The starting design was a 66-residue helical minibinder that laid its second and third helices against a helical, largely hydrophobic face of GrpE, a protein from Exiguobacterium.

Target sequence: MEENKQNQNLNTEETTEQQTEAETVEVTEEEVVQADLVEEPAAPDFEAQLAEAKASELRLRADFDNFKRRNRIEAENRAKYSSQTIVEKLLPLVDNLDRALQIESDNEETKSVLAGVEMVKRQLVETLQNEGVIEIPAVGEAFDPNLHQAVVQEPSEEHESGVVTAEFQKGYKLHDRVIRPSMVKVAE

Starting design: SSDLDEIDRFFDRAERFLRNSELFRFLRRIYRAFEDIARDNPGARSVVELFMDQVRAIVRALLDSQ

Predicted complex (target, then binder):
């Protein structure tokens, strides 16, 4: 297909011309060869255009695949931590059950209540474990500010400096995320 | 009774908004377990009700965080 020795069908006019032409520099027959010679547009190189289109398609496919992978990872993370708010609000209940179970009594009704409370705590802790909640080890461990919060520091004859000697409040992780640090006593 | 119906409606309403947490559905079972302890130990009812109140407060706090 030859447009007319002059190639313009996106624009029906013309011409054309135009453009004017185009023409700019001085014109002599030899400089017309260079300056007045409007180089005719090279014929489309369909093989190069095809290769460029294929390369563009591969880039777009790669970008789309990366977008899909990222979205899948983000969705997995949202699902992994979806229980965090509920877990955080349940931890004070676990603490209160633990505190109640420290009570010692000879009263039979009190013992019956404490046995019931222990069953509830056991079921709650088991359910938390099934959701990926893990108690942070504390007593006997080296103090780690990412896991523990030192609220008391005292000299100890039994433990080296920097060891956790008591736990005042249990810490928890949800999977690998610390949702509450342990509150601890650390040997100086 | 109307008290039991009110508690069930409370948890039913909360479950619709809080969806999909095994822990949330377990909260109703925890509440009922404390209710059973209080029924079986009437002299300790007021103490056991502190735990039941805490469970209700947890559910309210979860709803408010929506």
């Amino acid at each position: 297909m030859e447009e007319n020795k002059q190639n313009q069908n996106l624009n029906t006019e013309e011409t054309t011309e135009q453009q004017t032409e185009a023409e700019t520099v001085e014109v002599t027959e030899e400089e017309v060869v260079q300056a007045d010679l409007v180089e005719e547009p090279a014929a489309p190189d369909f093989e190069a255009q095809l290769a460029e289109a294929k390369a563009s398609e591969l880039r777009l496919r790669a970008d789309f695949d990366n977008f899909k992978r990222r979205n899948r990872i983000e969705a997995e993370n949202r699902a992994k931590y979806s229980s965090q708010t509920i877990v955080e609000k349940l931890l004070p209940l676990v603490d209160n059950l633990d505190r109640a179970l420290q009570i010692e009594s000879d009263n039979e009704e009190t013992k019956s209540v404490l046995a019931g409370v222990e069953m509830v705590k056991r079921q709650l802790v088991e359910t938390l474990q099934n959701e990926g909640v893990i108690e942070i080890p504390a007593v006997g461990e080296a103090f780690d500010p990412n896991l523990h919060q030192a609220v008391v520091q005292e000299p100890s004859e039994e433990h080296e400096s920097g060891v956790v000697t008591a736990e005042f409040q249990k810490g928890y992780k949800l999977h690998d995320r610390v949702i509450r640090p342990s509150m601890v006593k650390v040997a100086e | 009774s109307s008290d039991l119906d009110e508690i069930d409606r409370f948890f039913d309403r909360a479950e619709r908004f809080l969806r999909n947490s095994e822990l949330f559905r377990f909260l109703r079972r925890i509440y009922r377990a404390f209710e059973d302890i209080a029924r079986d130990n009437p002299g300790a009812r007021s103490v056991v009700e502190l735990f039941m109140d805490q469970v209700r407060a947890i559910v309210r706090a979860l709803l408010d965080s929506q």

The binder's helix 2 ran from target E131 past L124 and V120 to V113, with L27 on target L90 and F34 on target L97 and V120. The following loop met target E109 and S112, and helix 3 returned along target L97, N96, L93, K89 and I86. All structures and outcomes described here were computed, and none was tested at the bench. Every substitution was made in the binder, on the current lead, which was initially the starting design.

## Variant 1: G43S and I58A

Both sites lay in helix 3, where the G43 backbone hydrogen-bonded to target E109 and I58 rested on target K89 and L93. Predicted affinity decreased sharply. No reliable binding mode emerged, leaving no way to separate the two substitutions.

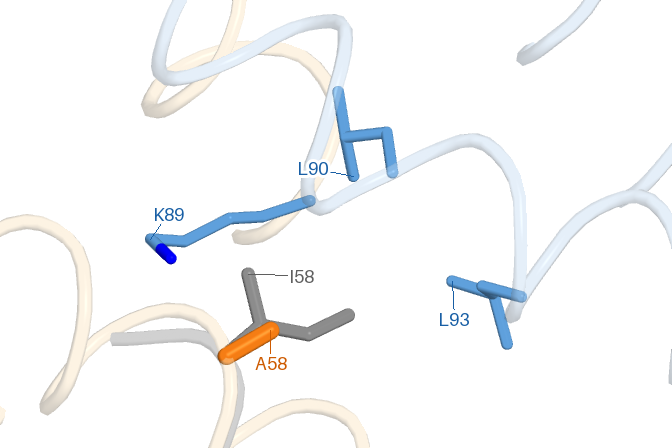
I58A laid onto the earlier pose near target K89, L90 and L93, with the old side chain gray, the new one orange and target residues blue. Throughout, dashed lines are the polar contacts of just the one model drawn; some don't hold up in repeat predictions, and the text doesn't count them.

## Variant 2: F51Y and Q54S

F51 lay against target N96 and L97, while Q54 touched target L93 and hydrogen-bonded to N96. This was a far poorer predicted binder, and its placement was uncertain. Serine may have been too short to reach N96, though the tyrosine could also have contributed.

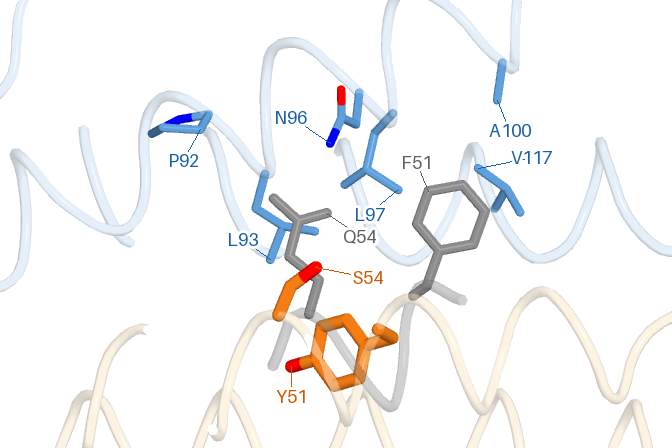
F51Y and Q54S laid onto the earlier pose near target L93, N96 and L97.

## Variant 3: F26W and I37S

In helix 2, F26 covered target Q123, L124 and T127, and I37 met target V113 and G116. The pair was computed to be strongly unfavorable, with no dependable pose. Serine may have left the nonpolar patch around V113 uncovered, or tryptophan may have fitted badly.

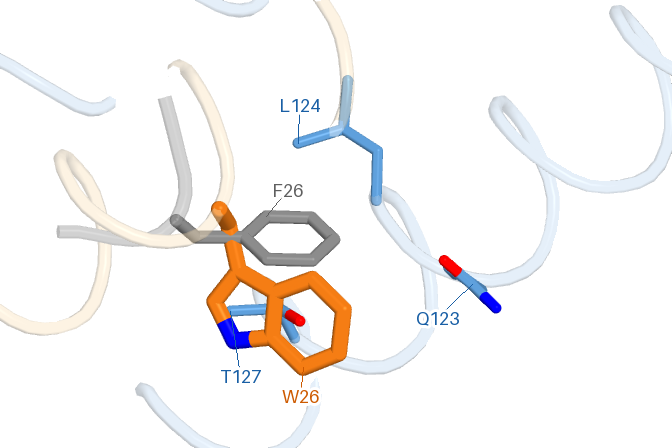
F26W beside target Q123, L124 and T127.

## Variant 4: F24L and Q54L

F24 only grazed target I86, whereas Q54 engaged target L93 and N96. Predicted affinity fell steeply, and the binder could not be placed with confidence. Leucine cannot make glutamine's side-chain hydrogen bond to N96, which was one plausible cause.

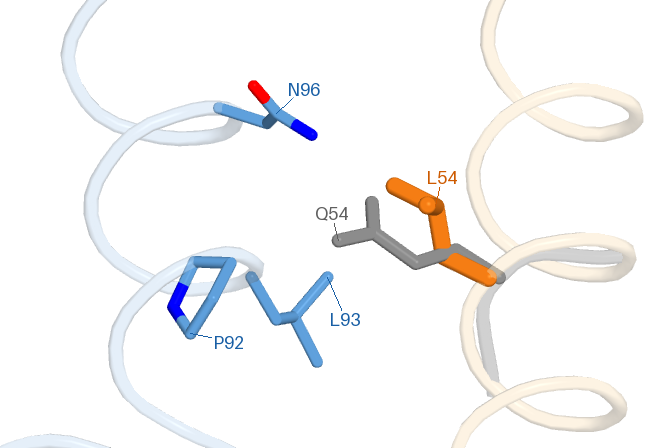
Q54L laid onto the earlier pose near target P92, L93 and N96.

## Variant 5: F26V and P42S

F26 spanned target Q123, L124 and T127; P42, at the start of helix 3, brushed target E109. The result was a much poorer predicted binder. V26 reached only T127, and S42 remained marginal. Valine may have lost packing without offering a polar contact in return, and removing proline may have loosened the turn.

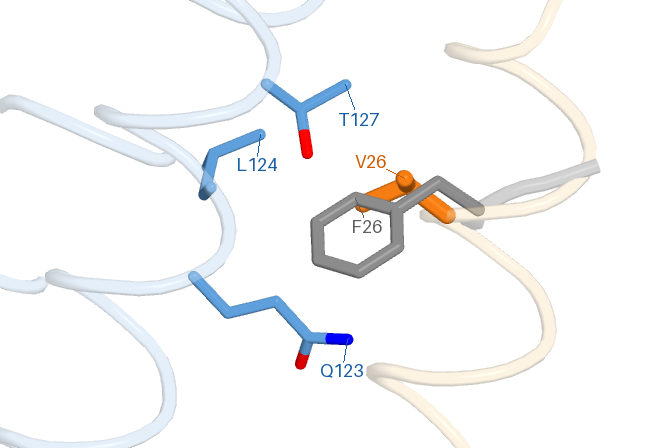
F26V beside target Q123, L124 and T127.

## Variant 6: F51Y and A61V

F51 sat on target N96 and L97, and A61 on target K89. Predicted affinity decreased. Both new side chains kept those partners, but binder I30 lost target L124, perhaps because the added bulk nudged the helices. Since tyrosine allowed a defined pose here, suspicion for variant 2 shifted toward Q54S.

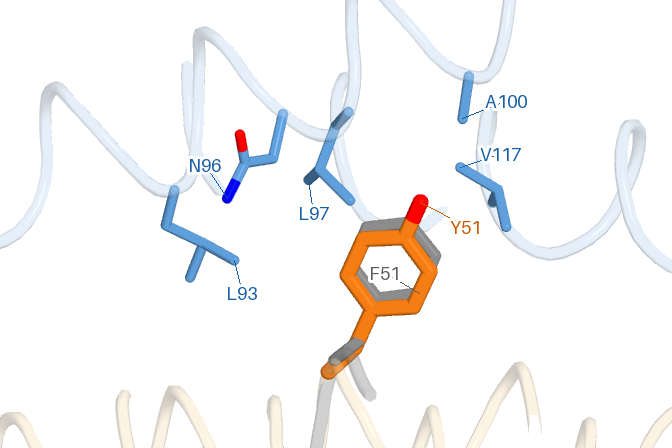
F51Y among target L93, N96, L97, A100 and V117.

## Variant 7: F51M and V55P

These substitutions replaced the ring on target N96 and L97 and a valine that scarcely reached target L93. They were computed to be highly unfavorable, and no convincing complex formed. Proline in mid-helix removes a backbone hydrogen bond and probably distorted helix 3, obscuring any effect of methionine.

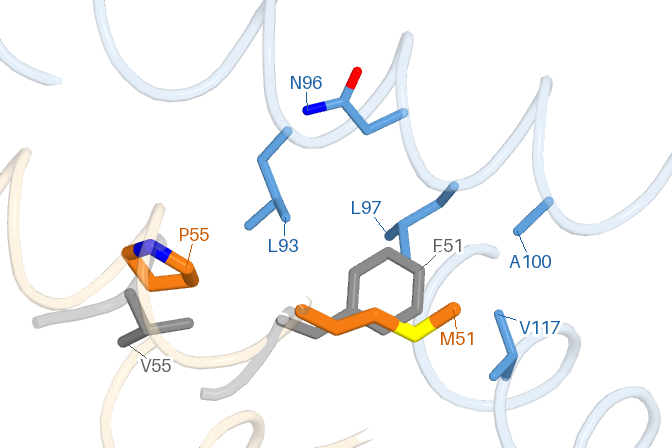
F51M and V55P near target L93, N96 and L97.

## Variant 8: L23Q and A44H

L23 lay against target I86 and E131, and A44 lightly touched target E109 and V113. Predicted affinity dropped greatly, with the pose unresolved. Glutamine may have been too polar beside I86, or histidine too large for the space near V113.

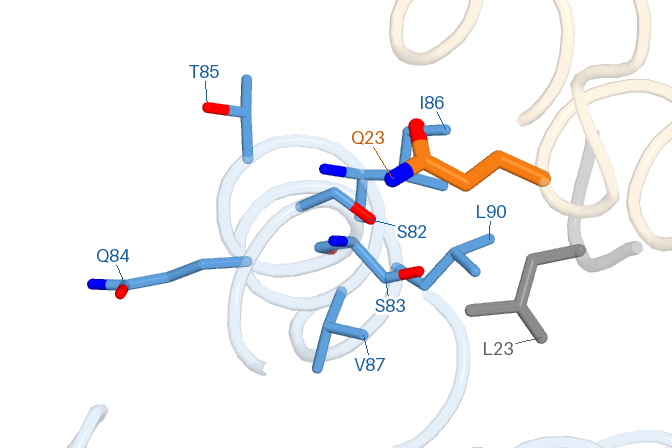
L23Q laid onto the earlier pose near target S83, I86 and L90.

## Variant 9: I30V and Q54W

I30 contacted target L124, and Q54 bridged target L93 and N96. The variant was a far poorer predicted binder and had no trustworthy pose. Valine shortened a hydrophobic contact, while tryptophan put a bulky ring in place of a hydrogen-bonding amide; either could have been responsible.

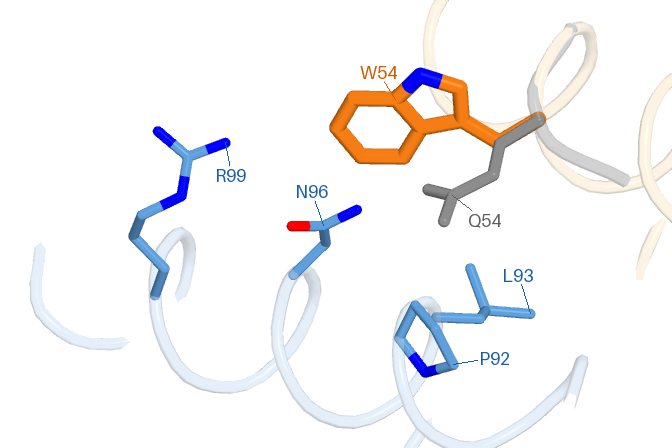
Q54W near target P92, L93, N96 and R99.

## Variant 10: E22K and G43S

E22 sat close to the like charge of target E131, and G43 bound target E109 through its backbone. Predicted affinity increased, and this variant became the current lead. K22 formed a salt bridge with E131, while S43 kept the backbone hydrogen bond and added another to E109. Both plausibly helped by complementing the acidic ends of the site, although neither was tested alone. Evidently G43S was not harmful in every setting.

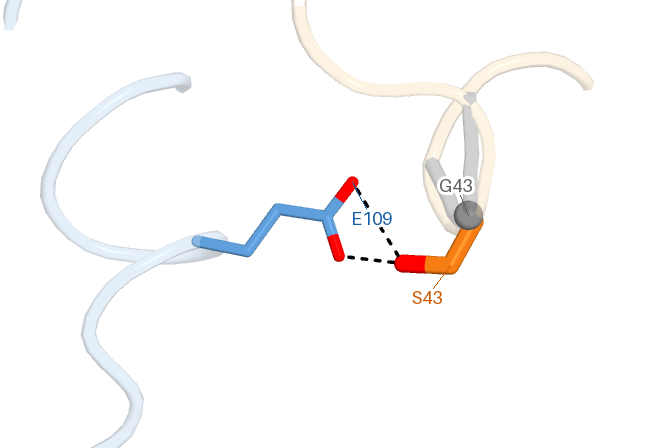
G43S beside target E109.

## Variant 11: L23D and L62F

L23 touched target I86 and E131, and nearby L62 of helix 3 covered target T85, I86 and K89. The combination was computed to be very unfavorable. The pose shifted: D23 lay on target S83 and I86, while F62 kept its partners. Binder F26 swung from target Q123 and L124 toward I86, L90 and E131, and binder I30 left target V120. Repulsion between aspartate and E131 may have driven the movement, as could the larger ring at 62.

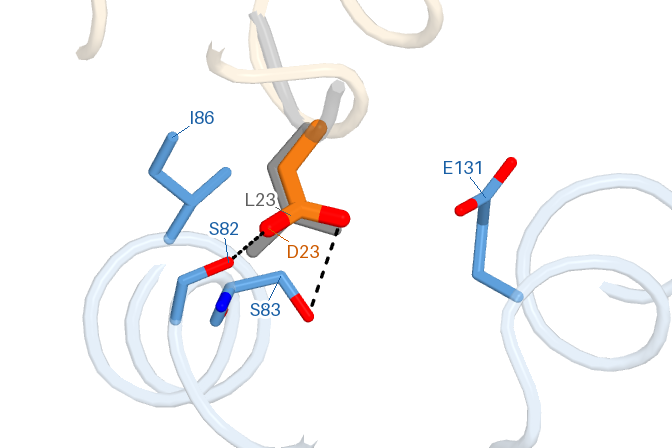
L23D near target S83, I86 and E131, with the old binder laid onto the new pose.

## Variant 12: L23I and A33E

L23 rested on target I86 and E131, while A33 made only glancing contact with target V120. Predicted affinity decreased markedly. Yet I23 retained both partners, E33 hydrogen-bonded to target Q123, and binder I58 gained target L90. These contacts did not explain the loss, though a carboxylate beside nonpolar V120 may have been costly to desolvate.

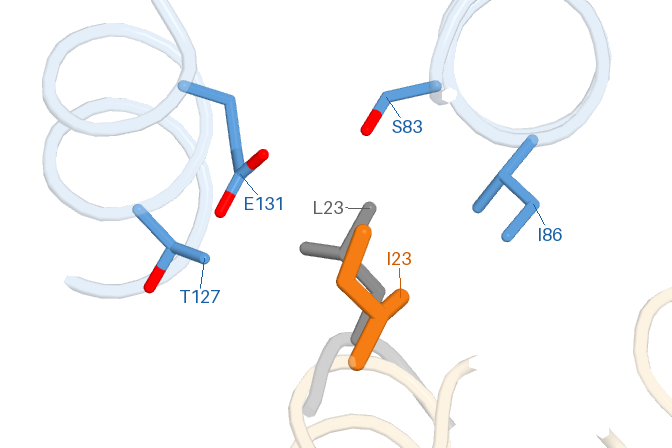
L23I near target S83, I86, T127 and E131.

## Variant 13: Q54M and I58V

Q54 and I58, a helical turn apart, shared target L93 and also touched target N96 and K89, respectively. This was a much poorer predicted binder, without a credible pose. Every replacement of Q54 had accompanied such a result, suggesting that its amide mattered, though a second substitution was always present.

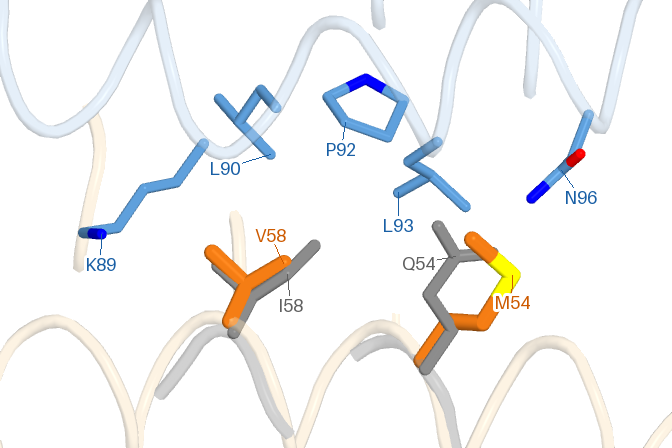
Q54M and I58V near target K89, L90, L93 and N96.

## Variant 14: F24M and F51I

F24 was at the fringe of target I86, and F51 lay across target N96 and L97. The pair was computed to be unfavorable. M24 settled on I86 and binder F34 gained target V117, but I51 held only L97. The added contacts apparently did not make up for the ring's broader coverage.

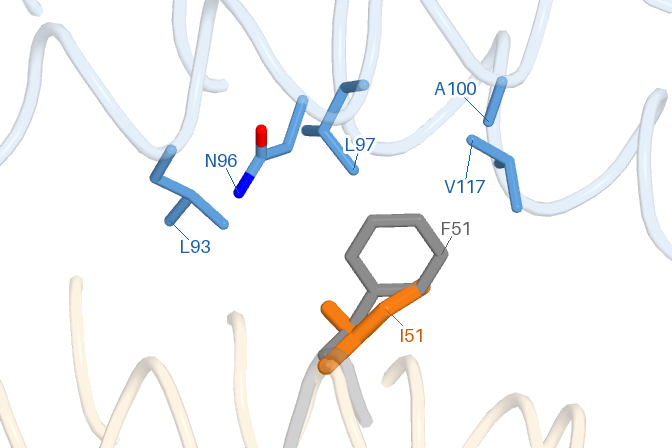
F51I among target L93, N96, L97, A100 and V117.

## Variant 15: N41D and I58V

In the loop, N41 touched target E109 and V113 and hydrogen-bonded to target S112; I58 lay on target K89 and L93. Predicted affinity decreased severely, and no reliable pose was found. Aspartate probably clashed with the charge of E109, although I58V, shared with variant 13, was also suspect.

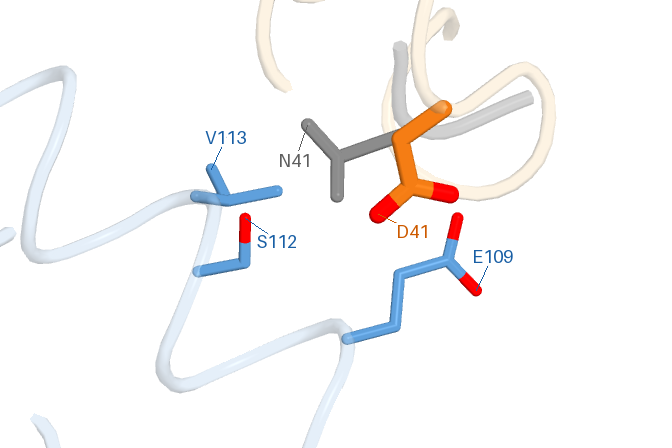
N41D laid onto the earlier pose near target E109, S112 and V113.

## Variant 16: F26E and A61E

F26 lay over target Q123, L124 and T127, and A61 against target K89. The variant was a better predicted binder and took over as the current lead, retaining K22 and S43. E26 gave up L124 but stayed on Q123 and T127, hydrogen-bonding to Q123. E61 kept its contact with K89 and added a salt bridge. Both sites probably formed a polar rim that suited glutamate, though their separate contributions were unknown.

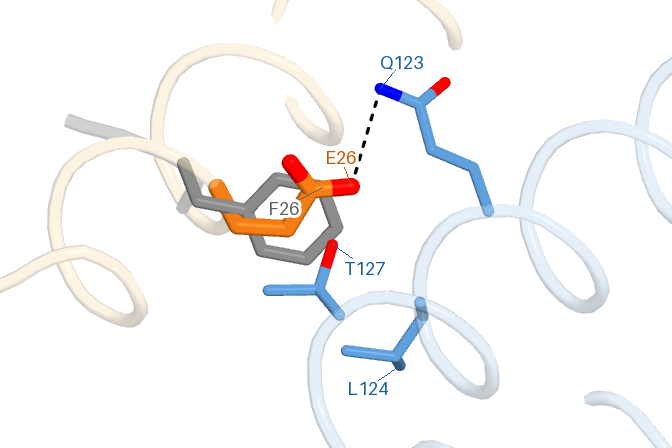
F26E beside target Q123, L124 and T127.

## Variant 17: R19P and I58A

R19, in the loop before helix 2, had no lasting target contact, while I58 belonged to the helix 3 face against target K89 and L93. The pair was computed to be favorable and became the current lead. P19 also made no steady contact, and A58 lay on target K89 and L90. Binder I30, A33 and I37 gained target Q123, V120 and V117, respectively. Binder L23 lost target I86, L62 lost target K89, and S43 lost its backbone bond to target E109.

Alanine may have let the helices reseat, and proline may have stiffened the loop. I58A had also appeared in the much poorer predicted variant 1, so its effect seemed to depend on the surrounding sequence.

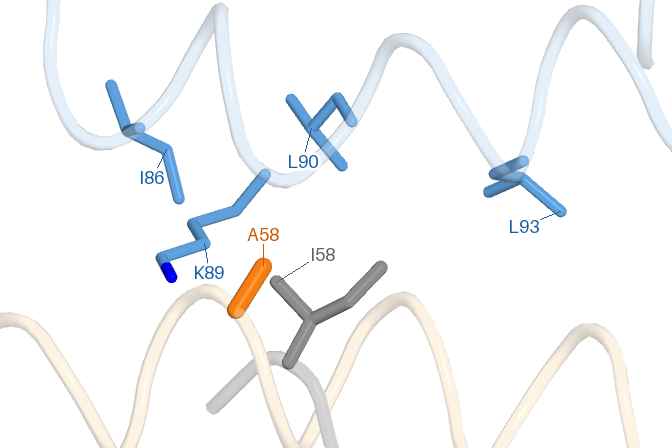
I58A near target I86, K89, L90 and L93.

## The final design and what the target wants

Variant 17 was the best overall, carrying R19P, E22K, F26E, G43S, I58A and A61E. It was a far better predicted binder than the start, with a confidently modelled interface.

Final design: SSDLDEIDRFFDRAERFLPNSKLFRELRRIYRAFEDIARDNPSARSVVELFMDQVRAAVRELLDSQ

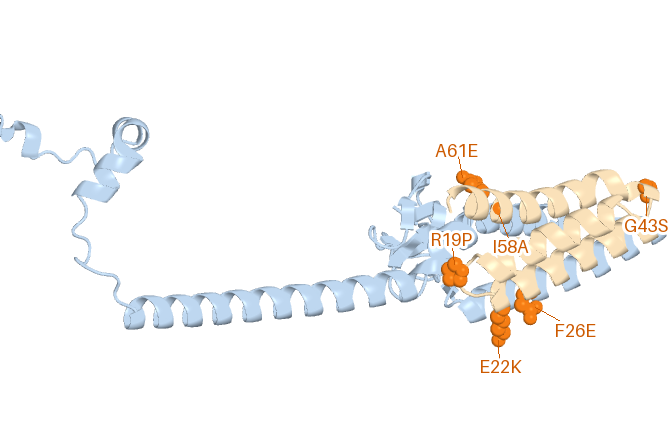
The final complex, with the target pale blue, the binder pale orange and side chains that differ from the start as orange spheres.

The predictions favored a hydrophobic center, with binder L27, I30, A33, F34, I37 and F51 covering target I86, L90, L93, L97, V117, V120 and L124. Phenylalanine was preferred at 51, and glutamine at 54 for its hydrogen bond to target N96. Leucines remained at 23 and 62, and small side chains at 33 and 44. Alanine suited 58 in the final context, whereas both valine variants lost the pose.

Around that center, the predictions favored polar partners: E61 for target K89, S43 and a neutral N41 for target E109, and E26 beside target T127. Lysine was favored over glutamate at 22, near target E131. In the final model, however, binder N20 hydrogen-bonded to E131, and neither the K22 salt bridge nor the E26 bond to Q123 persisted.

The predictions argued against acidic side chains facing target E109 or E131, polar replacements at binder positions 23, 33 and 37, proline in the middle of helix 3, and loss of Q54. Because substitutions always came in pairs, each of these preferences remains an inference.